Scientist: The target is peptide methionine sulfoxide reductase MsrB: MKPNYILLLDFAAVFSYLSFVTGSAAQSGAHTPQNTPAVSGKTWHGSTLPDKEELKAKLSPLQFAVTQHDETEPPFKNEYWDNKQPGIYVDIVSGEPLFSSTHKYDSGTGWPSFYQPLAAGHIVEKEDRGLFFTRTEVRGRLADSHLGHVFSDGPPPTGLRYCINSAALRFIPADALDKECYGELLYLFDQ

The starting minibinder is: MSEEEKIRRQLFRVAQGNDYDFSSLSREGRKKAAKILRKEIRTSQSPREYAILKKVLMELLKA

Colleague: Every structure here, and every gain, loss or neutral effect, is a computational estimate rather than a measurement.

Scientist: The first round is E49F in the binder's helix 3, where the glutamate touches target F133 and forms a salt bridge with R135. What happens?

Colleague: It is predicted to be about neutral, so the starting design stays. The binder adopts a different pose, with F49 against target P75, F76, T109 and W111. That packing may offset the lost salt bridge.

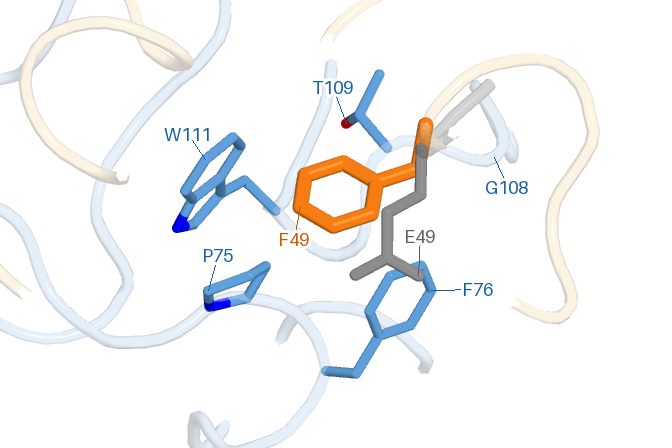
E49F near target P75, F76, T109 and W111, with the old binder overlaid on the new pose (old side chain gray, new orange, target blue). These views use one predicted model apiece and draw its polar contacts as dashes; the discussion ignores those that don't recur across predictions.

Scientist: Binder loop residue Q45 nestles among target T72, W111, F151 and C163, hydrogen bonding to H149 and the R161 backbone. What about Q45D?

Colleague: Predicted affinity decreases sharply, and Q45 stays. No reliable binding mode emerges. Aspartate is shorter and charged, and lacks the amide's hydrogen bond donor, so it probably cannot satisfy this pocket.

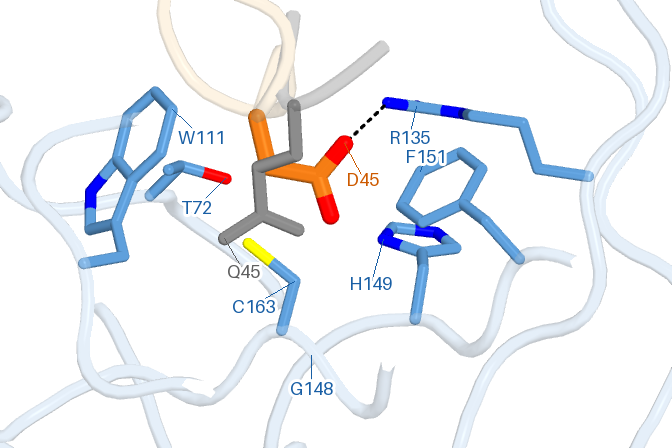
Q45D among target T72, W111, H149, F151 and C163.

Scientist: Next is E40Y+Q45D+E49F+I52L. Besides those two positions, it changes E40 in helix 2, touching target L131, and I52 in helix 3, touching target F132 and F133.

Colleague: The set is dropped after a large predicted loss. The binder has no dependable placement. Q45D alone could account for that, so the others cannot be judged.

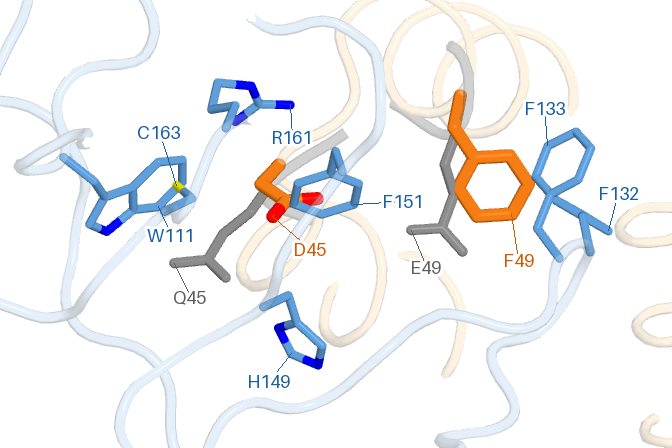
Q45D+E49F overlaid on the earlier pose, near target W111, F133, H149 and F151.

Scientist: And E49K, reversing the charge that pairs with target R135?

Colleague: It is predicted to be strongly deleterious, leaving the starting design ahead. The pose becomes uncertain, plausibly because attraction to the arginine turns into repulsion.

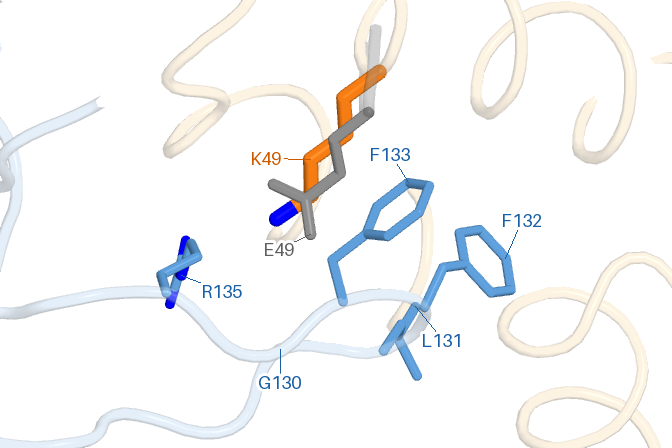
E49K overlaid on the earlier pose, near target F132, F133 and R135.

Scientist: In helix 1, binder R8 leans on target L131. What does R8F do?

Colleague: Predicted affinity increases, making this the running best. F8 still meets target L131, but the pose shifts. Binder E40 moves from target L131 to F132, binder L53 gains target F133, and binder I52 loses target F132. The benefit may come from this reseating as much as from the ring.

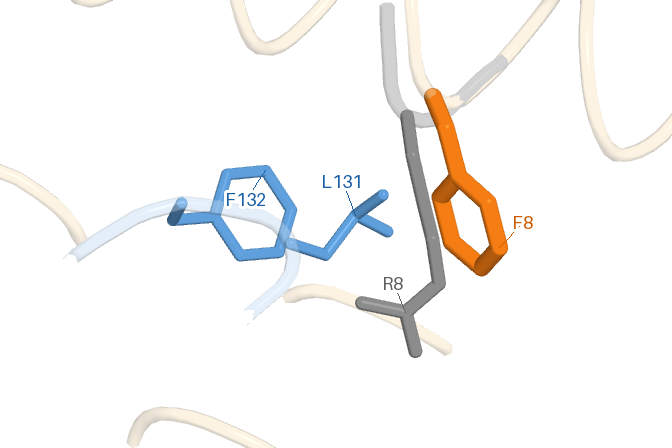
R8F near target L131 and F132, with the old binder overlaid on the new pose.

Scientist: Then comes F8K+S44Q+P47I+Y50R. F8 touches target L131, and loop residue S44 grazes target W111. In helix 3, P47 meets target T109, while Y50 has no lasting partner.

Colleague: Together they give a predicted gain, and all carry forward. The pose shifts again. Q44 hydrogen bonds to target R135, I47 spans target T109 and R161, K8 keeps target L131, and R50 remains unengaged. Binder Q16 also bonds to the target's F132 backbone, and binder E40 regains target L131. The new contacts may help, but no mutation is isolated.

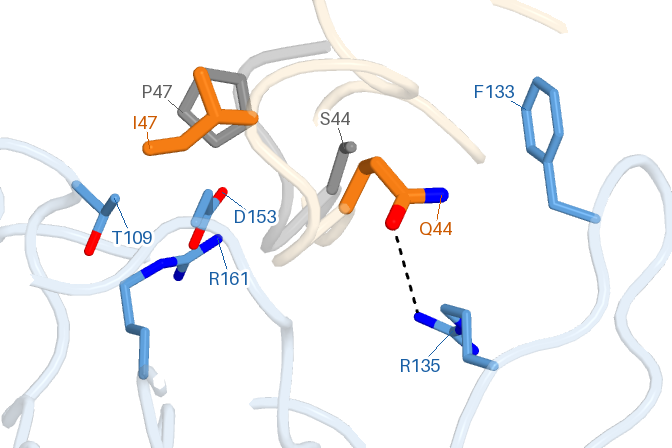
S44Q+P47I with target T109, R135 and R161.

Scientist: What about E40N+R42L+L53R? In helix 2, E40 contacts target L131 and F132, and R42 skims target P75 and W111. L53 in helix 3 rests on target F132 and F133.

Colleague: Predicted affinity decreases steeply, so none is kept. No convincing pose remains. Putting arginine's charge against two aromatic rings is a plausible cause, though the other mutations may contribute.

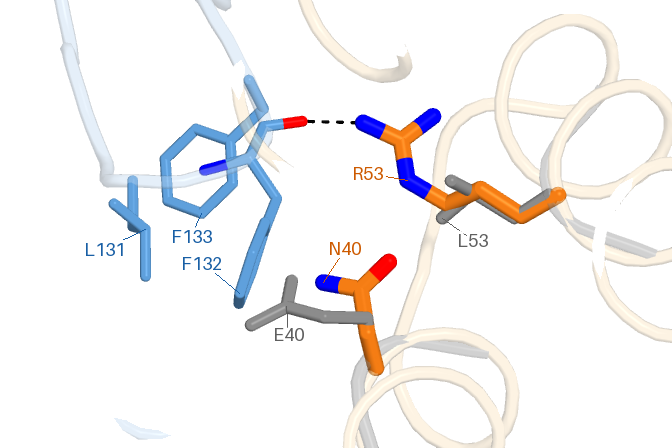
E40N+L53R beside target L131, F132 and F133.

Scientist: How does F12K+A15V+T43E fare? In helix 1, F12 lies against target F132, which A15 only brushes. T43 in helix 2 touches target T72.

Colleague: It is predicted to be beneficial and becomes the running best. K12 contacts target L131 and F132, V15 reaches target F132 and F133, and E43 keeps target T72. Binder L37 now meets target F132, while binder Q16 loses its hydrogen bond. Valine and lysine's carbon chain may enclose this hydrophobic loop better, but the credit belongs to the set.

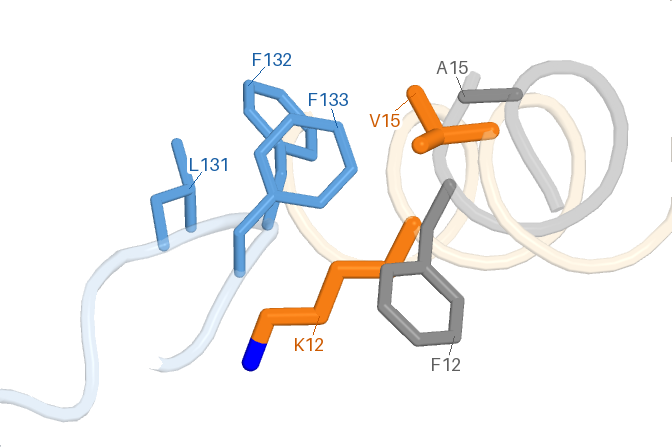
F12K+A15V with target L131, F132 and F133.

Scientist: With binder V15 now against target F132 and F133, what does V15I do?

Colleague: Predicted affinity hardly changes, and valine stays. Isoleucine touches the same rings. Binder I36 replaces L37 against target F132, and binder I52 loses target F133, suggesting that extra bulk merely redistributes the packing.

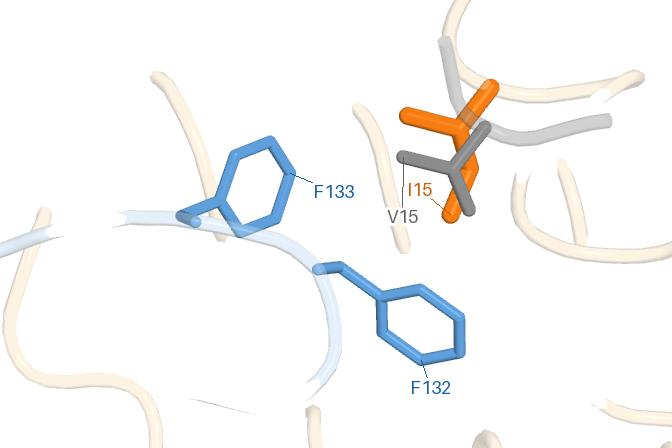
V15I beside target F132 and F133.

Scientist: And I47K, where the binder's isoleucine lies across target T109 and R161?

Colleague: That brings a predicted loss, so I47 remains. Lysine keeps target T109 and hydrogen bonds to the S107 backbone, but loses R161. A positive charge probably sits poorly beside that arginine.

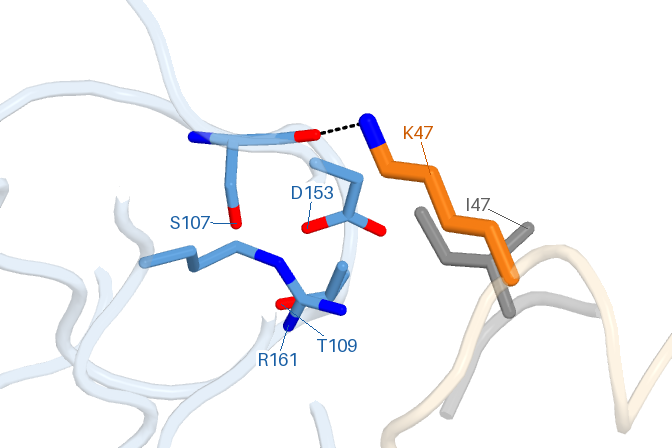
I47K with target S107, T109, D153 and R161.

Scientist: K8I revisits the binder position touching target L131. What follows?

Colleague: It is predicted to be neutral, and K8 is retained. Isoleucine makes the same contact, so lysine's carbon chain may already supply enough nonpolar surface.

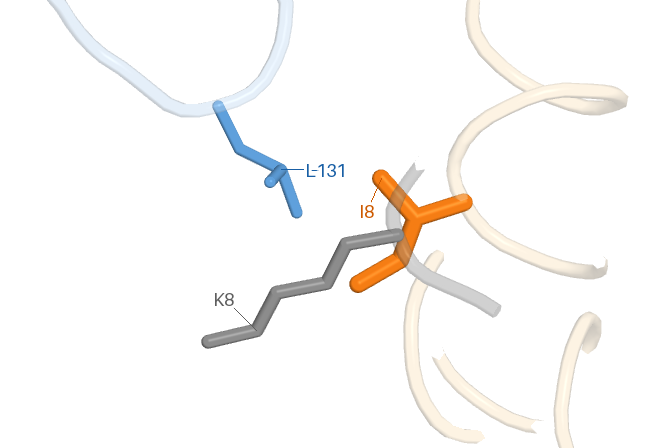
K8I beside target L131.

Scientist: What about I52V, shortening a helix 3 side chain that contacts target F133?

Colleague: There is no clear predicted change, so the running best keeps I52. Valine still reaches the ring, suggesting the extra carbon adds little.

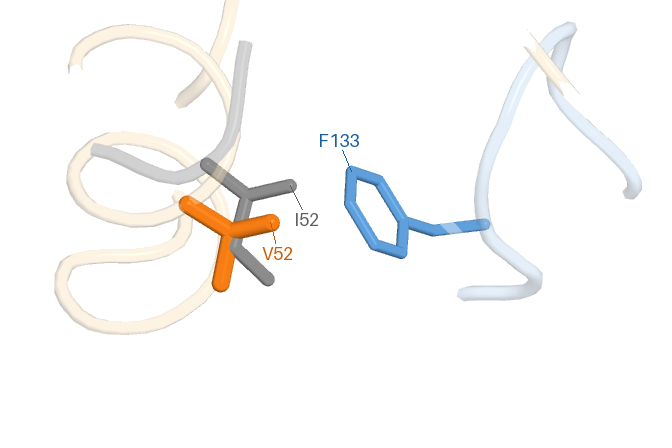
I52V beside target F133.

Scientist: Binder E49 now touches target F133, without its original salt bridge. How does E49Y do?

Colleague: A predicted gain makes it the running best. Tyrosine lies against both target F133 and R135, and its ring plausibly suits their flat surfaces. The neutral E49F round involves a different background and pose, so the hydroxyl cannot be singled out.

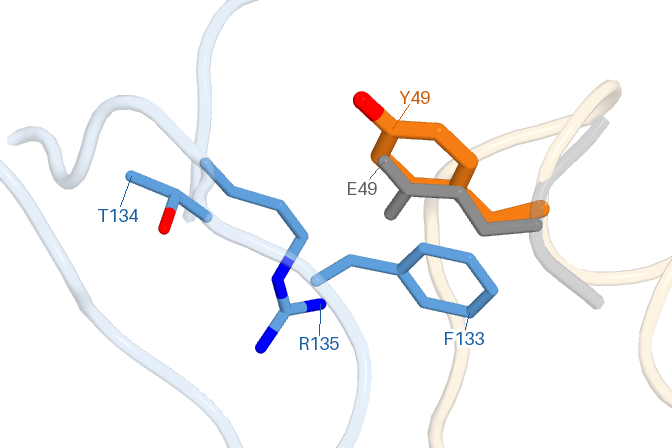
E49Y with target F133, T134 and R135.

Scientist: In helix 1, binder L11 sits against target F132. What does L11I change?

Colleague: It is predicted to be deleterious, and leucine stays. I11 still touches target F132, and binder I36 joins it, but binder V15, L37 and L53 all lose that ring. Branching nearer the backbone may disturb their shared packing.

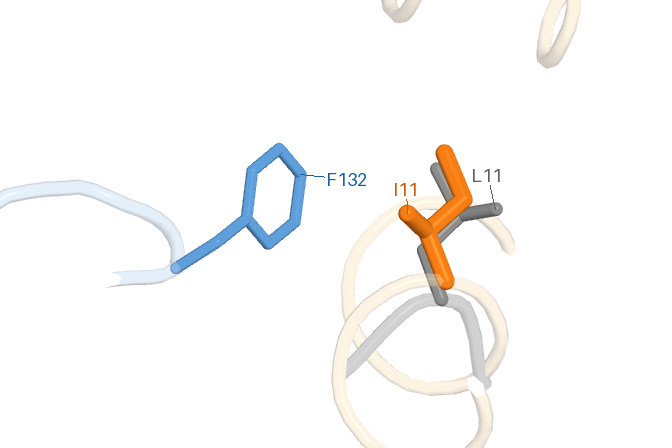
L11I beside target F132.

Scientist: And its neighbor Q10I, where the glutamine has no persistent target contact?

Colleague: The predicted effect is neutral, so Q10 stays. Isoleucine finds no steady partner either, which may explain why, although binder Q44 adds packing against target R135.

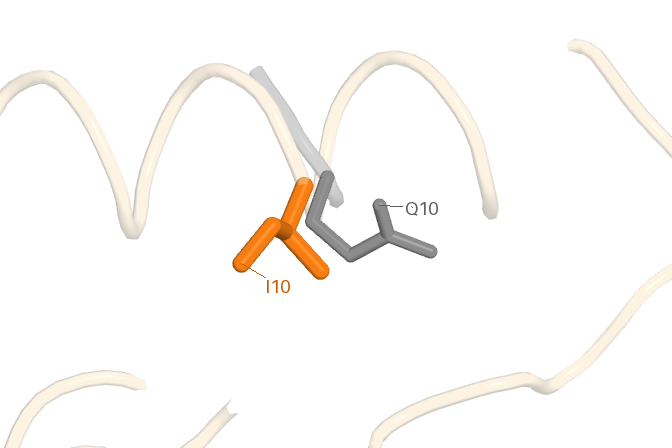
Q10I, with no target residue close enough to draw.

Scientist: Which design is best overall?

Colleague: The one from the E49Y round, with a large predicted gain over the start. It carries R8K+F12K+A15V+T43E+S44Q+P47I+E49Y+Y50R: MSEEEKIKRQLKRVVQGNDYDFSSLSREGRKKAAKILRKEIREQQSIRYRAILKKVLMELLKA

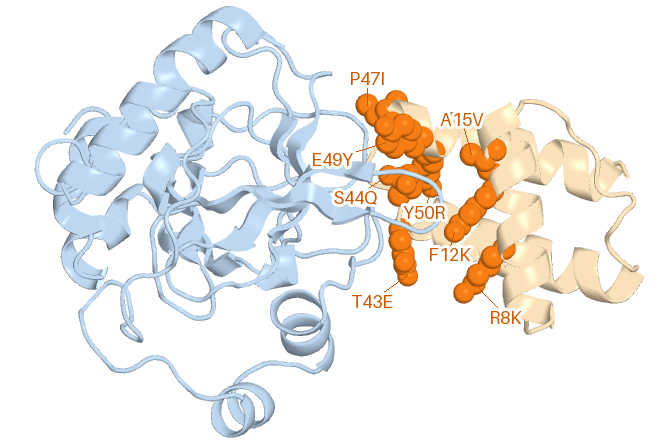
The final complex, with the target pale blue, the binder pale orange and side chains changed from the start as orange spheres.

Scientist: What does this target want from a binder?

Colleague: The predictions favor two anchors. One is glutamine at binder position 45, fitting among target T72, W111, F151 and C163 and hydrogen bonding to H149 and the R161 backbone. The other is a nonpolar cradle for target L131, F132 and F133, built from binder L11, V15, L37, I52 and L53 and edged by the long side chains of K8, K12 and E40.

Around these, they favor binder Y49 against target F133 and R135, and isoleucine over lysine at binder position 47. Binder Q44 offers target R135 a hydrogen bond, though its separate value is untested. Binder positions 8, 10, 15 and 52 tolerate some variation.

They disfavor aspartate at binder position 45, lysine near the target's arginines at 47 or 49, and isoleucine at 11. Arginine at 53 is also suspect, but only on the evidence of a combined round.